Substitutions in a minibinder against a Streptomyces secreted protein

The target is a Streptomyces secreted protein or lipoprotein, possibly a single domain of it.

Target sequence: MATAEVLAAYRQYLAEVTKAYARASTEGTDIEKYSSGAALATVQSETKAMNKAGQVTTGKPGSTPEVTAISLDRTVPKATITDCMDVSRWTLVDGATRKEVGLPTERLTRYVDVISVEKWRKQWIVIEEKPQERTC

Starting binder: MEIDFSDSSVTVDERFNEVDEQIKKLPEKNLEKLFKILEGLISVGGMAQMLVYARLKKKYPEIIKEFEEYLKKKKQ

Folding the sequences together gives this model.
Amino acid sequence: MATAEVLAAYRQYLAEVTKAYARASTEGTDIEKYSSGAALATVQSETKAMNKAGQVTTGKPGSTPEVTAISLDRTVPKATITDCMDVSRWTLVDGATRKEVGLPTERLTRYVDVISVEKWRKQWIVIEEKPQERTC
Amino acid sequence: MEIDFSDSSVTVDERFNEVDEQIKKLPEKNLEKLFKILEGLISVGGMAQMLVYARLKKKYPEIIKEFEEYLKKKKQ
């Protein structure tokens, strides 16, 4: 079923993102299997910035995704995922000391994320993430 | 708010540079405007806000300390 395939691909994407940020590098991950476009570029850019700063993450994001639009009758099938992302337990730390980078508790940690996916050949891939200024 | 942190096409480096330029332009006494910029930054979801904030904290530790004290007073 197409919606189940979309959600499964998104979960794999999040797993690869989590691995990449835990190492501050996309090397040795399958991120390019599950993403392209702006989504991949963002992860590559952010992990590079993290690597330069000597920072990594611990933990993982919480995710409550739902397919909110899907269009299969296209040359390139497309879907939209709306996710309630929770990053309160996804912590930025110094890679050497493992000390947490202190971030304000007032920051937006639980927010709506709108994800664009496309089916390339037989694989759904994440093309873009757009965090919203809306809590969930 | 003068900086649009909701634009997902803007990279971490670009966001940091925008805030950094605002800090350099402001007299040290214009903390009210700077705190509104920082409030805007932490009100946007995603990893980019964390990375920009972490970088600002390293470069401007006293400003960030004052901002965090301001946030505490605002909440009690």

All structures and binding effects here are inferred by computation rather than observed.

The first mutant, V44L with Y53W, is likely a setback for predicted binding. In the binder's loop, Leu44 rests against target Gln132 and Glu133, where valine made little contact. On helix 3, Trp53 keeps tyrosine's packing on target Leu103 and Pro104 and adds a hydrogen bond to the Gly102 backbone. Binder Leu71 loses target Pro104, but the contacts don't clearly explain the result.

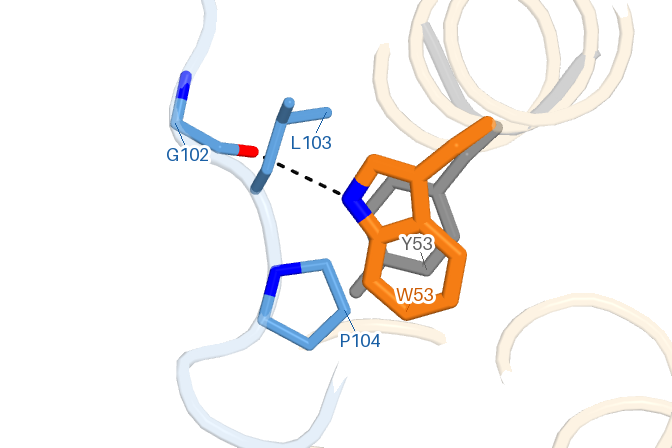
Y53W beside target Gly102, Leu103 and Pro104, with the old side chain gray, the new one orange and target residues blue. Only one of the repeated predictions is pictured each time, with dashes for its possible hydrogen bonds; the description keeps to bonds found in a majority of the models.

For the binder carrying R15K and Y53W, predicted association is disfavored relative to the running best, still the starting design. Position 15, on helix 1, makes no steady contact either way. Trp53 repeats its hydrogen bond, but binder Ile42 loses target Arg107 and Leu71 again loses target Pro104, which may offset it.

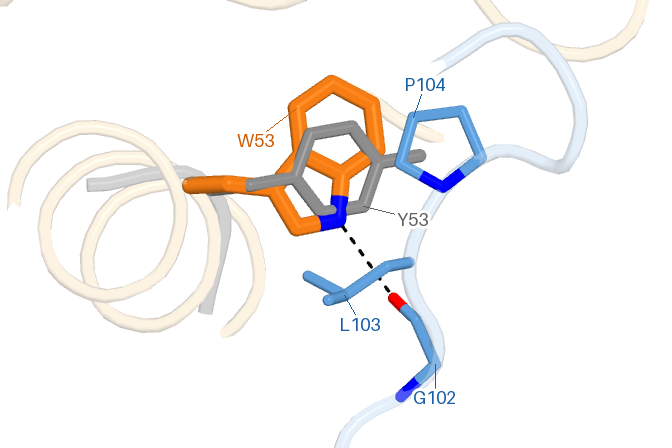
Y53W with target Gly102, Leu103 and Pro104.

Once I42T and E68R are introduced, the modelled interaction weakens. Thr42, on helix 2, keeps isoleucine's contacts along the target's Pro104–Leu108 loop, though with less nonpolar surface. Arg68 gives up glutamate's marginal contacts. Binder Gly46 also loses its backbone hydrogen bond to target Tyr111, a possible contributor.

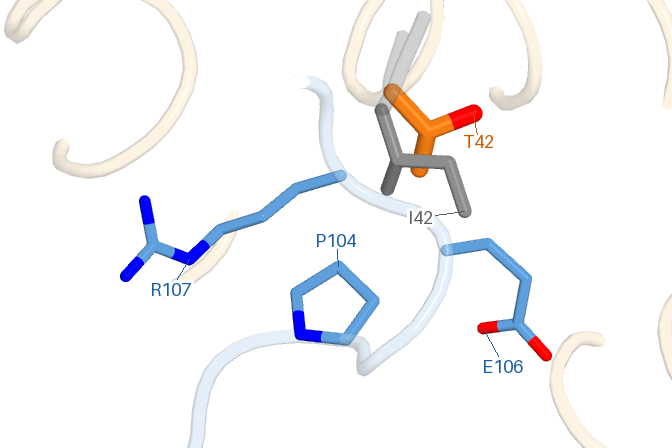
I42T with target Pro104, Glu106 and Arg107.

The mutant with G45D, A48L, R55E and L71P is a predicted setback. Asp45 gains a salt bridge to target Arg107, and the Leu48 backbone bonds to target Glu46, while position 55 stays peripheral. However, binder Ile42 and Gly46 lose their backbone bonds to target Leu108 and Tyr111. Pro71 abandons leucine's contacts and may distort helix 4.

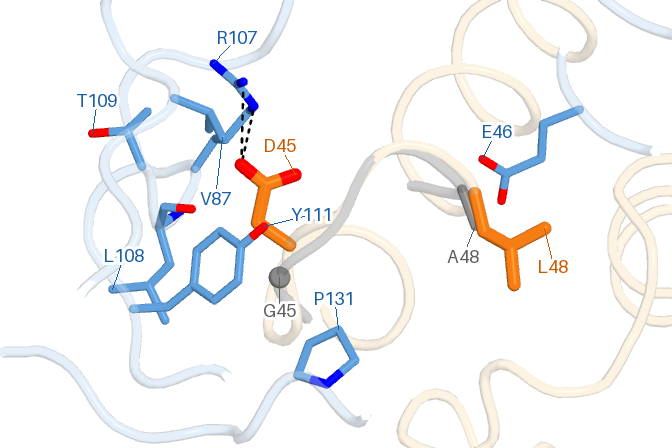
G45D and A48L near target Glu46, Arg107, Leu108 and Tyr111.

With Q49M, L51F, R55E and L71E, predicted association is strongly disfavored relative to the running best. Met49 gains packing on target Arg107, and Glu55 remains peripheral. Leu51 lay against target Glu46, Met50 and Leu92, whereas the bulkier Phe51 shifts to Ala49, Met50 and Ala53. Glu71 replaces a nonpolar contact with a negative charge near target Glu106, probably a repulsive pairing.

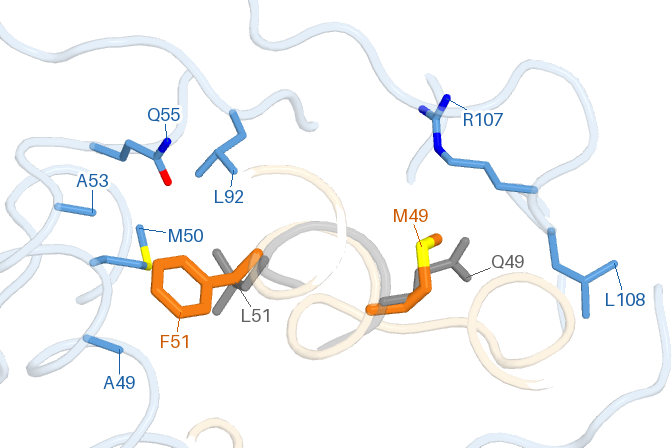
L51F and Q49M near target Ala49, Met50, Ala53 and Arg107.

Once I42W and L51I are in place, the interaction is expected to weaken. Trp42 keeps target Pro104 and Arg107 but loses Glu106 and the backbone bond to Leu108. Ile51 no longer reaches target Leu92, suggesting that shape matters as well as hydrophobicity. Binder Ser8 gains a bond to the target's Glu129 backbone, evidently not enough to compensate.

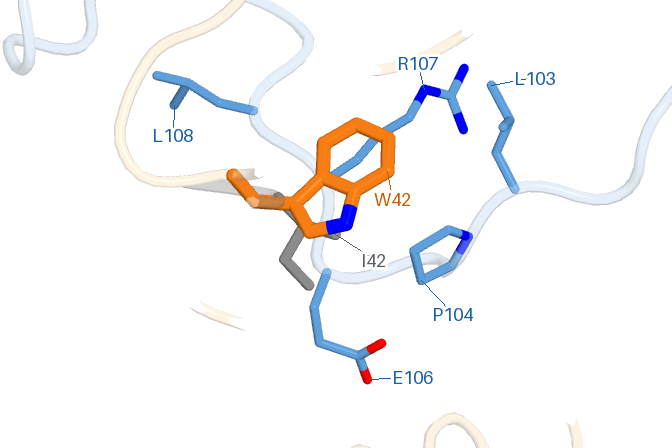
I42W with target Pro104, Glu106, Arg107 and Leu108.

V44L with G46S is likely an improvement in predicted binding, and becomes the running best. Leu44 now nestles against target Leu108, Tyr111, Pro131 and Gln132, a largely nonpolar patch suited to leucine. Ser46 gives up glycine's bond to target Tyr111. Backbone pairing with target Leu108 passes from binder Ile42 to Ser43 and Gly45, and Ser43 also bonds to target Glu133. Since V44L sat differently in the first mutant, Ser46 may help reposition the loop.

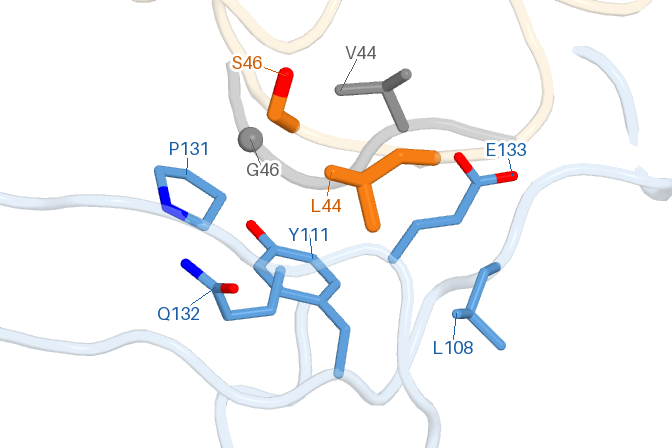
V44L and G46S near target Leu108, Tyr111, Pro131 and Gln132.

For the binder that adds L26Y, P27N, G40A and Y53W, predicted association is favored over the running best, and all four are kept. Positions 26, 27 and 40 make no steady target contact. Tyr53 here touched only target Pro104, while Trp53 also covers Leu103 and bonds to the Gly102 backbone, plausibly through its indole NH. Having appeared in two unsuccessful mutants, tryptophan may depend on the rearranged loop or on its companions.

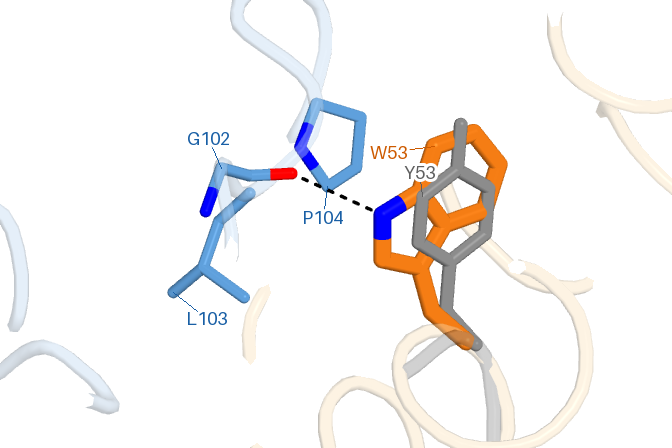
Y53W alongside target Gly102, Leu103 and Pro104.

Once T11F, S46P, L51A and W53Y are introduced, the predicted interaction weakens sharply. The binder cannot be placed reliably, so only the old contacts offer clues. Thr11 was marginal, but Ala51 is probably too short to reach target Leu92, Tyr53 lacks the indole, and proline could strain the loop where Ser46 met target Pro131.

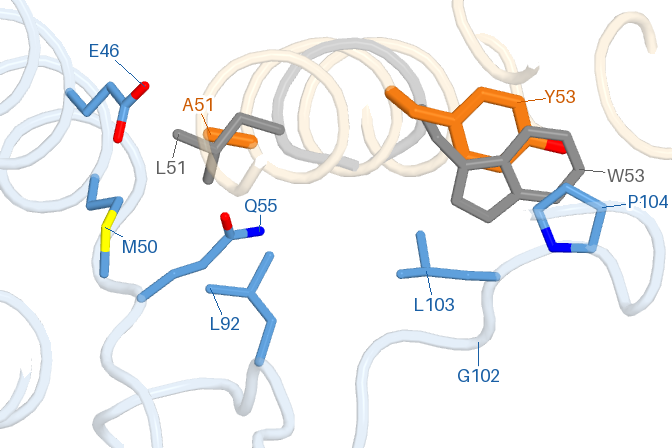
W53Y and L51A with target Glu46, Met50, Leu92 and Gly102 to Pro104.

V10I with R15K is a predicted improvement, and both are carried forward. Neither position touches the target steadily, before or after. Binder Ser8 gains a hydrogen bond to the target's Glu129 backbone, but that also appeared in an unsuccessful mutant, so the contacts leave this gain largely unexplained.

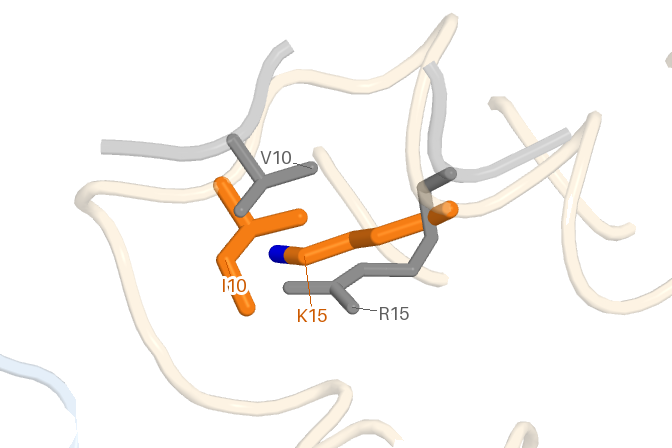
V10I and R15K, with no target residue close enough to be drawn.

For the mutant carrying I42R, L44E, L51M and L71H, computed association is heavily disfavored against the running best. No dependable binding mode emerges. All four replace aliphatic side chains that met the target. Glu44 is a natural suspect, bringing charge to the patch around target Leu108 and Pro131, but its effect is not isolated.

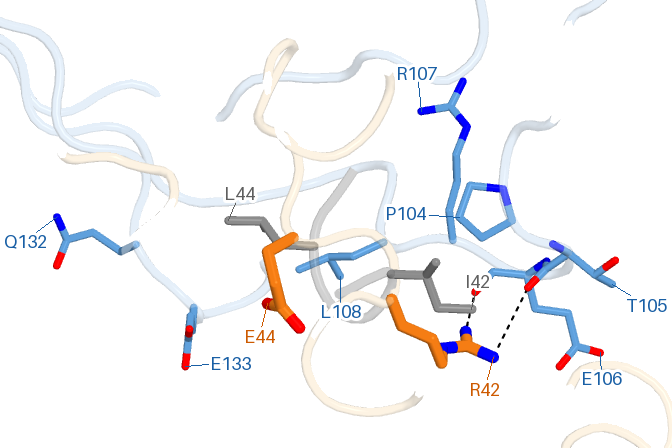
L44E and I42R near target Pro104 to Leu108, Gln132 and Glu133.

With S43V, M47K, A48F and M50I introduced, the modelled interaction becomes much weaker, and the binder's placement is uncertain. Met47 had lain among target Tyr21, Thr57, Trp90 and Leu92, where burying lysine's charge should be costly. Val43 lacks a hydroxyl for target Glu133, Phe48 adds bulk near target Glu46, and Ile50 alters a side chain that met target Leu103, Pro104 and Arg107.

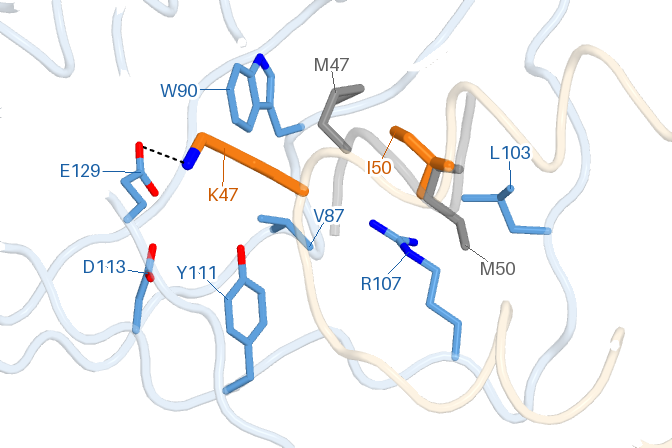
M47K and M50I near target Trp90, Leu103 and Arg107.

The combination of V12I, K57G, L71F and K75R is likely a major setback for predicted binding. Ile12 adds target Ala49 to its Glu46 contact, and Phe71 keeps target Glu106. But Gly57 forfeits lysine's hydrogen bonds to the target's Val101 and Gly102 backbone, and Arg75 touches target Glu106 without lysine's salt bridge. Binder Ser43 also loses its backbone pairing. These polar losses probably outweigh the added packing.

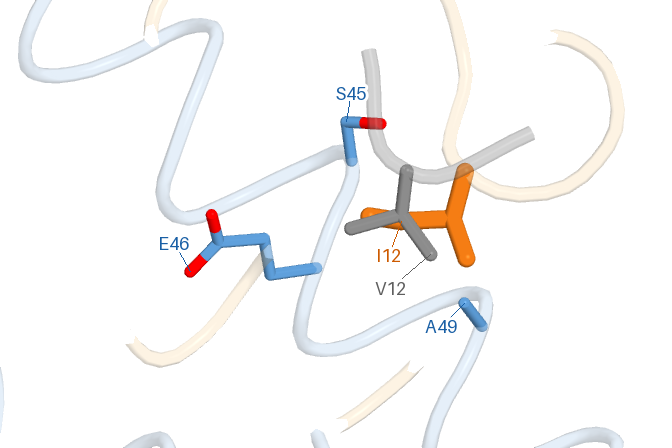
V12I with target Ser45, Glu46 and Ala49.

For the binder with I42D, A48R, M50L and K75R, predicted association falls far below the running best. Arg48 gains a salt bridge to target Glu46, while Leu50 and Arg75 preserve their predecessors' contacts. Asp42 bonds to the target's Thr105 and Glu106 backbone but brings like charge near Glu106. Binder Ser43 loses both its bonds, suggesting that the new contacts come at the loop's expense.

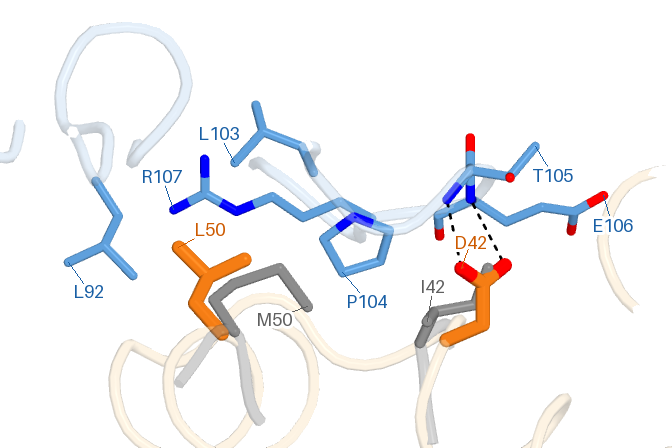
I42D and M50L with target Leu103 to Arg107.

Once Q22K, I42R, S43V and W53Y are introduced, the interaction is predicted to weaken greatly. Position 22 stays off the interface. Arg42 trades target Pro104 for Glu106 and takes over the Leu108 backbone pairing from binder residues 43 and 45. Val43 touches target Glu133 without bonding, Tyr53 loses the bond to target Gly102, and binder Met47 loses target Leu92. Together these changes seem to undo the earlier gains.

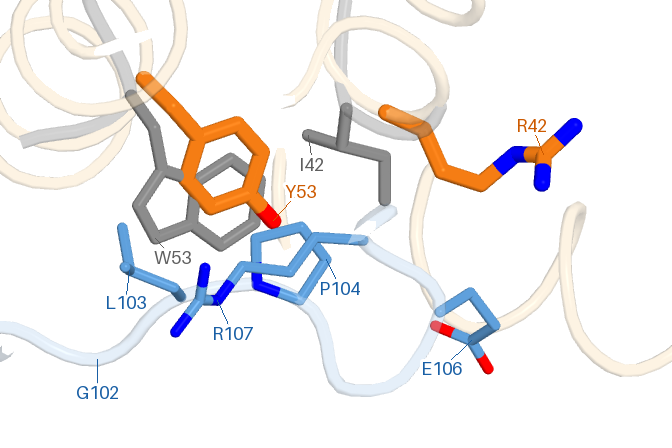
W53Y and I42R with target Gly102 to Pro104, Glu106 and Arg107.

W53L with K75Y is a predicted setback. Leu53 only grazes the target's Leu103 and Pro104 and has no side-chain donor for Gly102. Tyr75 cannot replace lysine's salt bridge to target Glu106. Backbone pairing with target Leu108 again reverts from binder Ser43 to Ile42, and any of these changes may contribute.

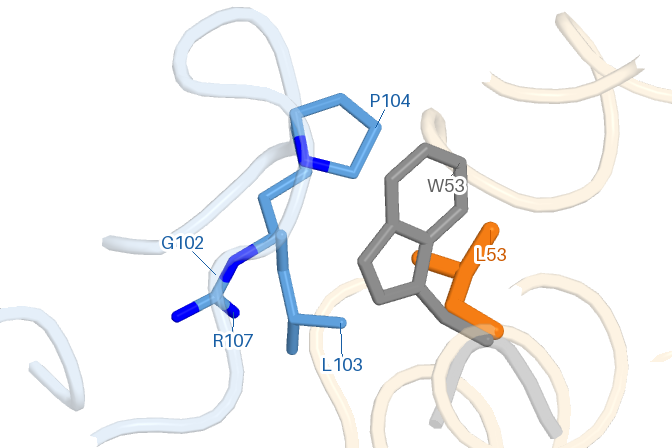
W53L with target Gly102, Leu103, Pro104 and Arg107.

For the mutant carrying L44Y, M47R, A48F and A54E, computed association is strongly disfavored relative to the running best. No reliable complex is found. Arg47 would put charge against target Tyr21 and Trp90, as Lys47 would have. Tyr44 may overfill leucine's site, while Phe48 and Glu54 enlarge alanines lying near the target surface.

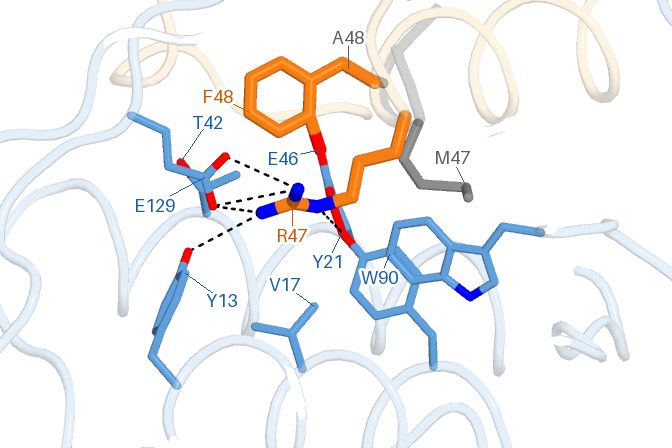
M47R and A48F near target Tyr21, Glu46 and Trp90.

The best design overall carries V10I, R15K, L26Y, P27N, G40A, V44L, G46S and Y53W. It is predicted to bind far better than the start, with a confidently modelled interface.

Final binder: MEIDFSDSSITVDEKFNEVDEQIKKYNEKNLEKLFKILEALISLGSMAQMLVWARLKKKYPEIIKEFEEYLKKKKQ

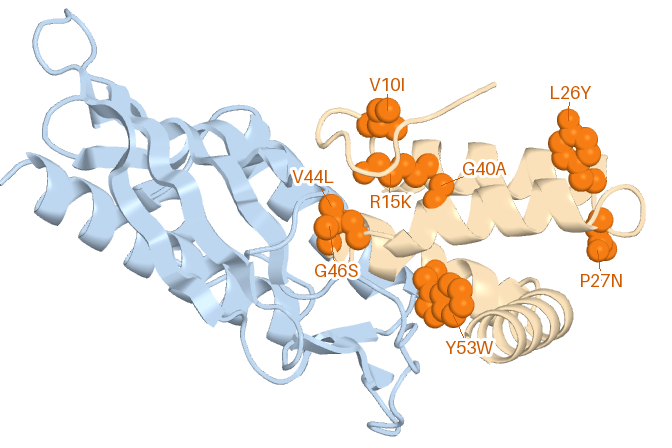
The final complex, with the target pale blue, the binder pale orange and side chains that differ from the start as orange spheres.

The predictions favor a nonpolar center on the binder: Leu44 against target Leu108, Tyr111 and Pro131; Met47 against target Tyr21, Trp90 and Leu92; and Leu51 reaching target Met50 and Leu92. Binder Ile42, Met50 and Trp53 cover the target loop around Pro104. They also favor Ser46 in a loop that lets binder Ser43 and Gly45 pair with the target's Leu108 backbone, with the Ser43 hydroxyl available for target Glu133. At the edge, binder Trp53 and Lys57 supply hydrogen bonds to the target backbone around Gly102, and Lys75 supplies a positive charge for target Glu106.

The predictions argue against charge at binder positions 42, 44 and 47, acidic side chains near target Glu106, bulk at binder position 48, and reshaping Leu51. Since every mutant combines substitutions, these preferences are inferences about positions rather than isolated effects.